# Fitting a minibinder to the DNA-binding protein YwzG

The binder covers a surface of YwzG where helices meet strands and a loop. The helices offer aromatic and aliphatic side chains bordered by charges, while the strands and loop present a tryptophan beside a run of basic residues.

Target sequence: MKVTKDLVAASATPMVLGILADGESYGYAILRRINELSDGELDWTEGLLYPLLHRLERLGHVESSWQSVPGERRRKYYRITDSGLAELAEQRRQWDTVVSALKAIWVDPGDVRRSTTIPLGGLA

Starting minibinder, 69 residues: GEEEEEEAIDQAKFARAKEVARIIKANGGEAFLDSNLDSPEVIEYYKLLFFFANNGLEEKYEEVMRIAQ

Here is the predicted structure of the unmutated complex.
């Protein structure tokens, strides 16, 4: 089952900034990278990506330029700015908090015994 | 040939993108874009910008963005 629209929207900014922190990229390559990272479970389109890139550039978190790589077509490339790196760091901190809290609550089905905290009457 | 077909496709997309950009401008420009991501016009606008951005059509991309502002 695909990741829900709400969760995609909530993770969109750190996703794009994180990809660009690894190196500058262009629209099609960013979409391909998201698909690779998620094993196809995130179904991003240009209709999600480009409004986000436009907003991130307006906020000063990314910059763009038209570039050519030898042997390839000229494309609009995006790179993360220092302001974007600061925003990414804050996004990572917040997501680490959320993920850590959720992991503390979630129980792996294979861990039904759960060490020594289960009372004797409740043991399986 | 293929070059003539590609140019015809690029020009058709450019004409359509300018038309969509004028609609966006008339409805509030950037504010309309930010508030109406699910509208057919905004979806088509970004799809056409994506095409220009990935096919080296810099002048078309920048002109369409300018019109929509």
């Amino acid at each position: 089952m695909k990741v829900t629209k709400d969760l995609v929207a909530a993770s969109a900014t750190p996703m794009v900034l994180g990809i660009l922190a690894d190196g500058e990229s262009y629209g099609y390559a960013i979409l391909r990278r998201i698909n690779e990272l998620s094993d196809g479970e995130l179904d991003w389109t240009e209709g999600l990506l480009y409004p986000l890139l436009h907003r991130l550039e307006r906020l000063g978190h990314v910059e763009s330029s038209w570039q050519s790589v030898p042997g390839e077509r000229r494309r609009k490339y995006y790179r993360i700015t220092d302001s974007g790196l600061a925003e990414l760091a804050e996004q990572r901190r917040q997501w680490d908090t959320v993920v850590s809290a959720l992991k503390a609550i979630w129980v792996d089905p294979g861990d039904v015994r759960r060490s020594t905290t289960i009372p004797l009457g409740g043991l399986a | 040939g293929e070059e003539e077909e590609e140019e015809a496709i690029d020009q058709a997309k450019f004409a359509r993108a300018k038309e969509v950009a004028r609609i966006i401008k008339a409805n509030g420009g950037e504010a309309f874009l930010d508030s109406n991501l699910d509208s057919p016009e905004v979806i088509e606008y970004y799809k056409l910008l994506f095409f220009f951005a990935n096919n080296g059509l810099e002048e078309k991309y920048e002109e369409v963005m300018r019109i929509a502002q």

At the outset, binder helix 3 lies across target Tyr28, Glu46, Tyr50 and Pro51. Helix 4 meets target His54, Trp66, Arg74 and Lys76, and helix 2 reaches target Arg58. All structures and outcomes here come from computation, not measurement. Each mutant is made from, and compared with, the best design so far, called the baseline.

## 1. F52I, A53W, N55Y, L57F

The mutant carrying F52I, A53W, N55Y and L57F ranks far worse, and the model cannot place it reliably. In the baseline, binder Ala53 rests against target Tyr50 and shares a backbone hydrogen bond with target Lys76, while the other swapped residues only graze the surface. Tryptophan may be too bulky for so close an approach, but its effect is not isolated.

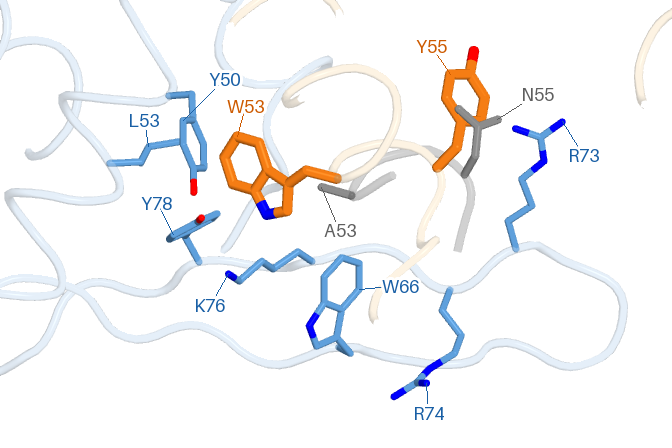
Swaps A53W and N55Y near target Tyr50, Arg73 and Lys76, with old side chains gray, new ones orange and target residues blue. Here and below, any dashes link polar atoms that lie close in one sampled model; some don't hold up in repeat predictions, and the text doesn't count them.

## 2. F50R, N55W, Y61W

With F50R, N55W and Y61W, predicted affinity falls steeply, and no dependable complex emerges. Binder Phe50, on helix 3, normally nestles among target Gly27, Tyr28, Leu31, Glu46 and Tyr50, while binder Tyr61 leans on target Trp66 and Lys76. Putting a charge in the phenyl ring's place is one plausible cost.

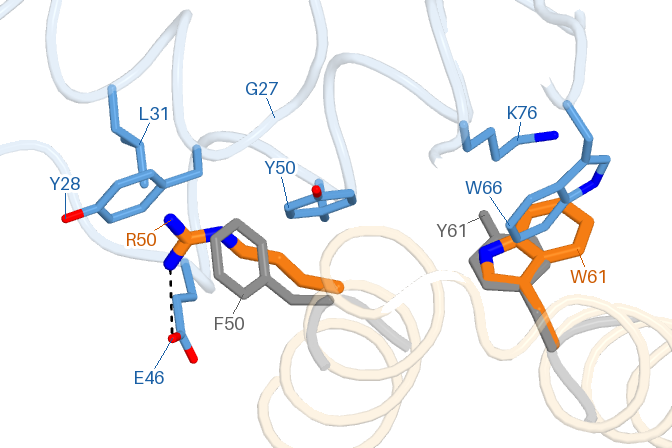
F50R and Y61W, with target Tyr28, Leu31, Tyr50 and Trp66.

## 3. N55Y, E58L, E62L

Combining N55Y, E58L and E62L makes the design far less likely to bind, by the model, and leaves its position uncertain. Binder Glu58 and Glu62 form salt bridges from helix 4 to target Arg74 and Lys76 respectively, and the latter glutamate also hydrogen-bonds to target Trp66. Leucine can do neither job, although N55Y may share the blame.

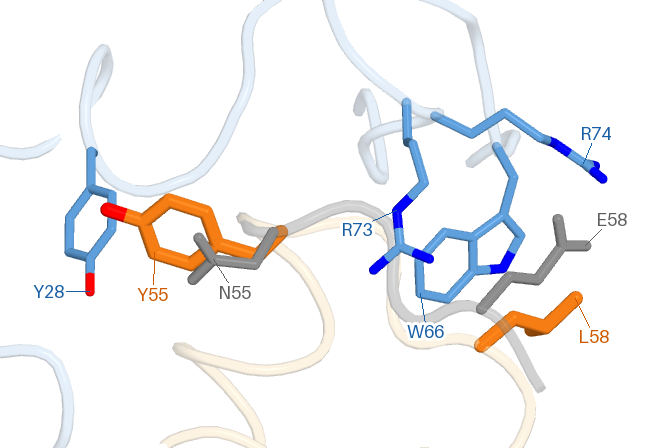
N55Y and E58L beside target Trp66, Arg73 and Arg74.

## 4. E30Y, F50V, A53W

The swaps E30Y, F50V and A53W are predicted to be severely damaging. They remove the binder Glu30 charge that pairs with target Arg58, shrink the well-packed binder Phe50 and add bulk beside target Tyr50. Without a credible modelled complex, these possible causes remain unresolved.

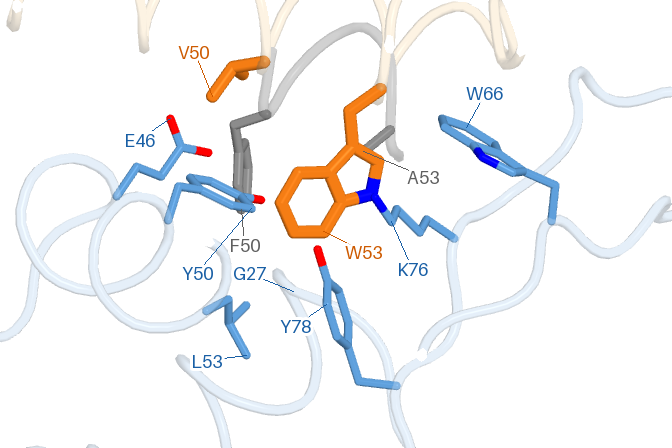
A53W and F50V among target Glu46, Tyr50 and Lys76.

## 5. N54E

The single swap N54E ranks better and becomes the baseline. Binder Asn54, late in helix 3, hydrogen-bonds to the backbone of target Tyr28. Glutamate bonds to the backbone of target Gly27 as well, fits against these residues and forms a salt bridge with target Arg75. Its extra reach and negative charge appear to suit backbone amides with an arginine nearby.

Elsewhere, binder Leu49 and Tyr61 settle onto target Tyr50 as binder Ala53 leaves it, and binder Glu62 loses its salt bridge.

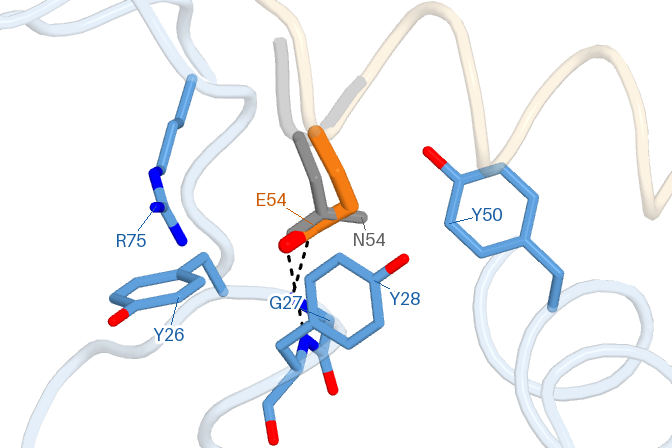
N54E with target Gly27, Tyr28 and Arg75.

## 6. E30S, E58Y, Y61W

Predicted affinity drops sharply with E30S, E58Y and Y61W. Binder Ser30 loses touch with target Arg58, and binder Tyr58 lies against target Trp66 and Arg74 without the former salt bridge. Binder Trp61 hydrogen-bonds to target Tyr50, whereas the baseline's tyrosine bonds to target His54. Any of these polar changes could contribute.

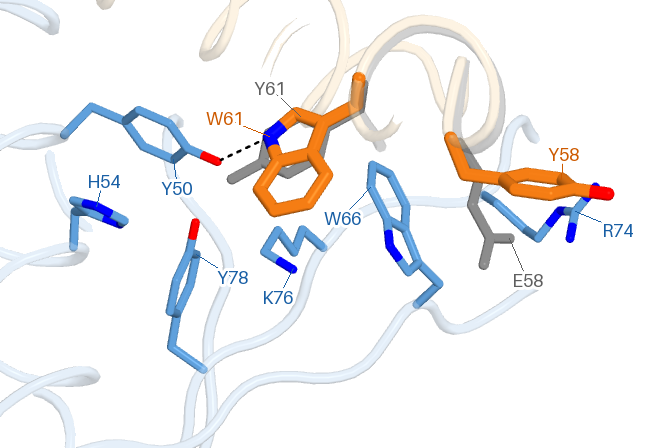
Y61W and E58Y near target Tyr50, His54, Trp66 and Arg74.

## 7. E30I, N36H, D38E

Together, E30I, N36H and D38E are predicted to be advantageous, and all are carried forward. Binder Glu38, in a loop, reaches a salt bridge with target Lys5 that the shorter aspartate lacks. Binder Ile30 still touches target Arg58 but gives up the charge pair, and binder His36 makes no lasting contact. Binder Glu62 also regains its bridge to target Lys76. The added pairings may explain the gain, though no swap is tested alone.

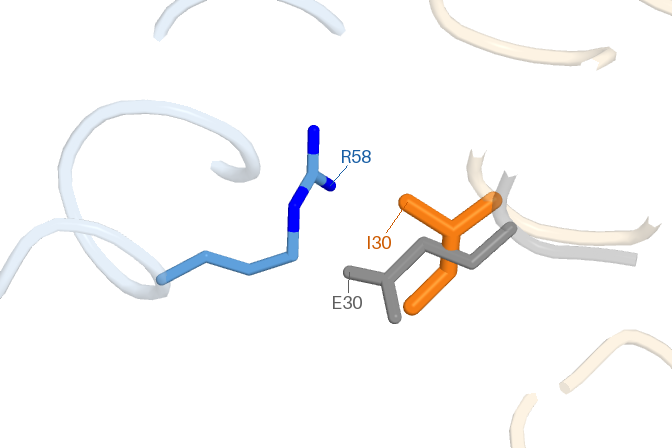
E30I beside target Arg58.

## 8. D10F, A31S, D34E, I43K

Predicted affinity rises with D10F, A31S, D34E and I43K, making this mutant the baseline. Of the new binder residues, only Glu34 steadily touches the target, keeping aspartate's salt bridge to target Arg58 and adding packing against it. Binder Ala53 meanwhile loses its contacts. The longer acid may help, but indirect effects of the other swaps cannot be excluded.

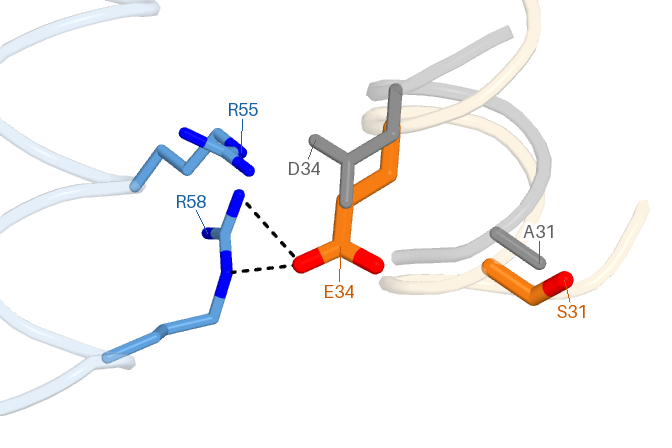
D34E and A31S, with target Arg55 and Arg58.

## 9. Y61F

On its own, Y61F ranks far worse. Binder Phe61 keeps the ring contacts with target Tyr50, Trp66 and Lys76 but lacks the hydroxyl that bonds to target His54. Binder Glu54 also disengages from target Gly27. The hydroxyl therefore seems important, perhaps because it helps hold the wider interface in register.

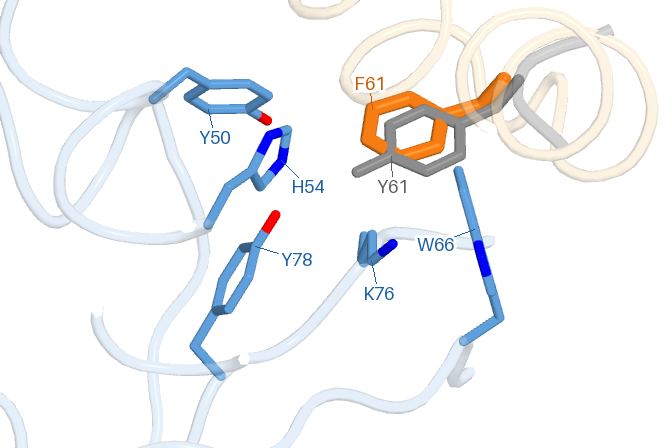
Y61F among target Tyr50, His54, Trp66 and Lys76.

## 10. F50V, N55Y, L57V

By the model, the mutant with F50V, N55Y and L57V is much less likely to bind. Binder Val50 retains target Glu46 and Tyr50 but falls short of target Gly27, Tyr28 and Leu31, suggesting an underfilled site. Binder Tyr55 forfeits asparagine's hydrogen bond to target Arg73, while binder position 57 remains peripheral.

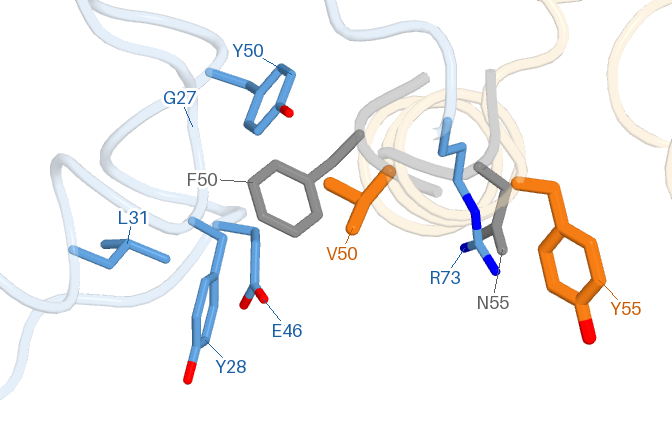
F50V and N55Y, with target Tyr28, Leu31, Tyr50 and Arg73.

## 11. S31A, K47T, E54D

A large fall in predicted affinity follows S31A, K47T and E54D. Binder Asp54 keeps glutamate's charge but loses the bonds to target Gly27, Tyr28 and Arg75, presumably because it is a methylene shorter. Binder Thr47 only brushes target Glu46, where lysine packs, which may add to the cost. Binder position 31 stays out of steady contact.

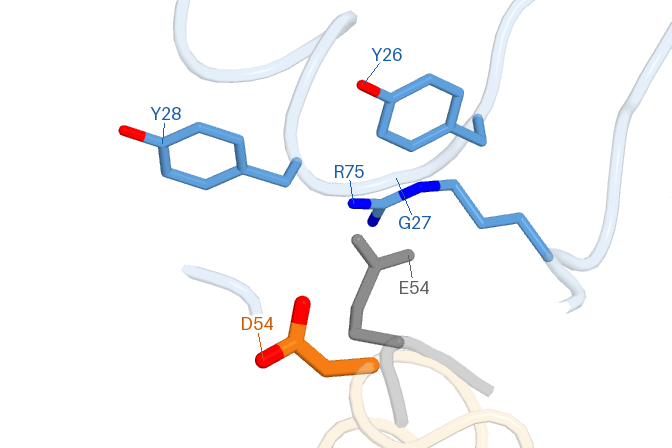
E54D near target Gly27, Tyr28 and Arg75.

## 12. F50L, F52R, G56Q

The combination of F50L, F52R and G56Q ranks far worse, with no trustworthy placement. Binder Gly56 shares a backbone hydrogen bond with target Arg74, and its loop may need a shape that glutamine adopts poorly. Losing the binder's Phe50 ring is another candidate cause, whereas its Phe52 only skims target Trp66.

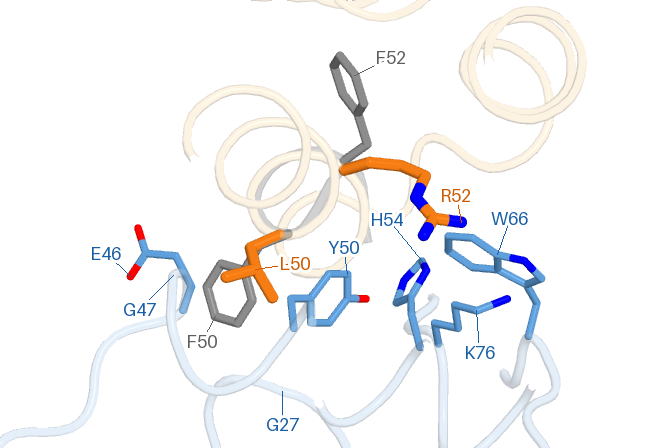
F50L and F52R laid onto the earlier design's pose, with target Glu46, Tyr50 and Trp66.

## 13. E54L

The lone swap E54L is predicted to be damaging. Binder Leu54 still rests on target Tyr28 and makes a backbone hydrogen bond to target Arg73. Its hydrocarbon side chain cannot bond to the target's Gly27 and Tyr28 backbone or pair with target Arg75, so packing alone appears a poor substitute.

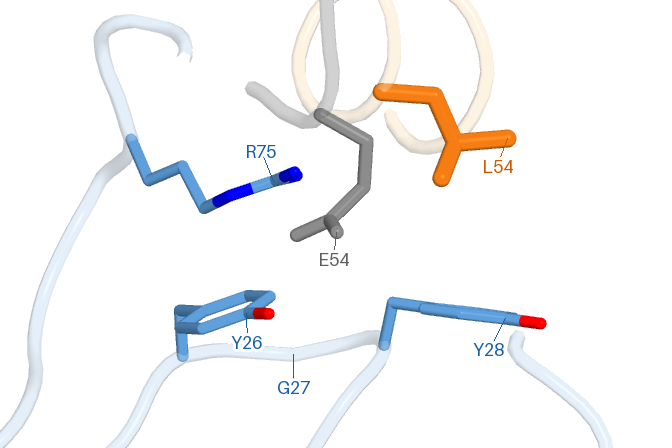
E54L beside target Gly27, Tyr28 and Arg75.

## 14. F10Y, E38D, E54N

With F10Y, E38D and E54N, the design ranks worse. Binder Asp38 loses the bridge to target Lys5, and binder Asn54 trades glutamate's network for a backbone hydrogen bond to target Arg73. Binder Tyr10 has no stable target contact. The result fits a preference for glutamate at binder positions 38 and 54, without separating their effects.

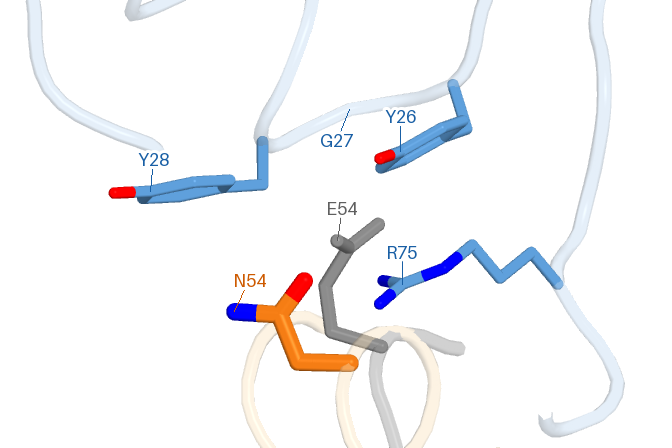
E54N with target Tyr26, Gly27, Tyr28 and Arg75.

## 15. E58P

Predicted affinity falls heavily with E58P alone. Binder Pro58 still touches target Trp66 and Arg74, and contacts elsewhere hold, but the salt bridge to that arginine disappears. The missing charge is a likely cause, although proline may also constrain the backbone at the start of helix 4.

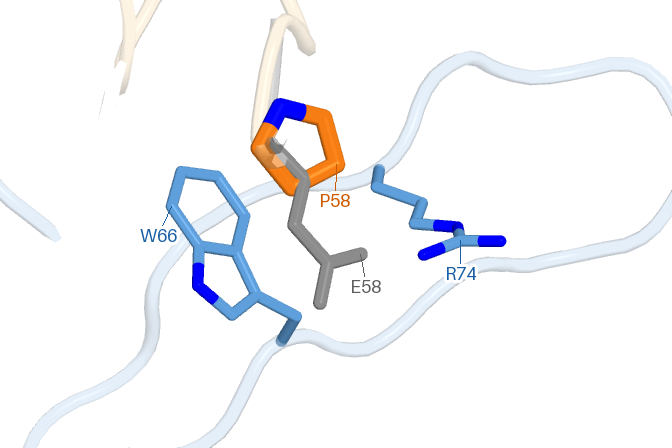
E58P beside target Trp66 and Arg74.

## 16. E54Q, N55Y, E58Y, E62M

The model finds the mutant bearing E54Q, N55Y, E58Y and E62M far less likely to bind and cannot settle on a complex. These swaps strip away the acidic partners of target Arg74, Arg75 and Lys76, along with the asparagine that bonds to target Arg73. Lost complementarity to this basic stretch is a reasonable explanation.

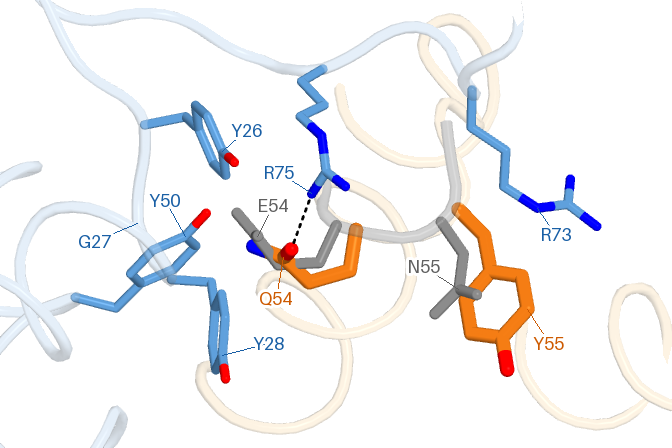
E54Q and N55Y near target Tyr28, Arg73 and Arg75.

## What YwzG wants from a binder

The best design is mutant 8, which carries D10F, E30I, A31S, D34E, N36H, D38E, I43K and N54E. It ranks far better than the start, and its interface is predicted with confidence.

Final sequence: GEEEEEEAIFQAKFARAKEVARIIKANGGISFLESHLESPEVKEYYKLLFFFAENGLEEKYEEVMRIAQ

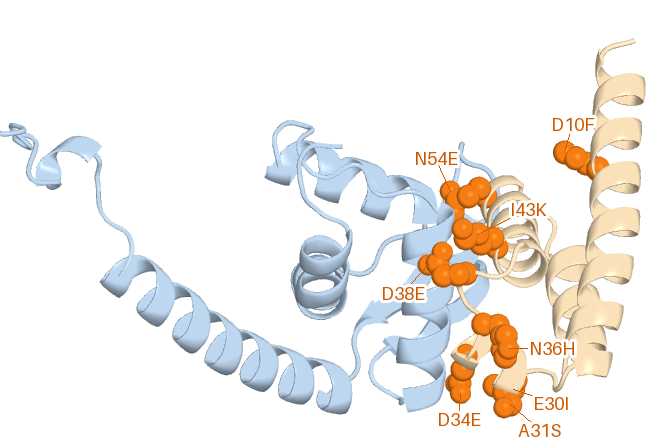
The whole final complex, with the target pale blue, the binder pale orange and side chains that differ from the start as orange spheres.

The predictions favor an aromatic center, with binder Phe50 filling the space by target Tyr28, Leu31 and Tyr50, and binder Tyr61 offering its hydroxyl to target His54. Beside it they favor glutamates at binder positions 54, 58 and 62, facing target Arg75, Arg74 and Lys76 respectively. Single swaps support binder Glu54, Glu58 and Tyr61. The evidence for binder Phe50 and Glu62 comes from combined swaps, as does that for binder Glu34 and Glu38, which reach target Arg58 and Lys5.

The changes to avoid, by these predictions, are shortening or neutralizing binder Glu54, removing the charge of binder Glu58 and dropping the hydroxyl of binder Tyr61. Every mutant that replaces binder Phe50 or enlarges binder Ala53, Asn55 or Gly56 also ranks far worse, though always with other swaps present. The favored binder keeps that turn compact and flanks its aromatic rings with acids long enough to reach their partners.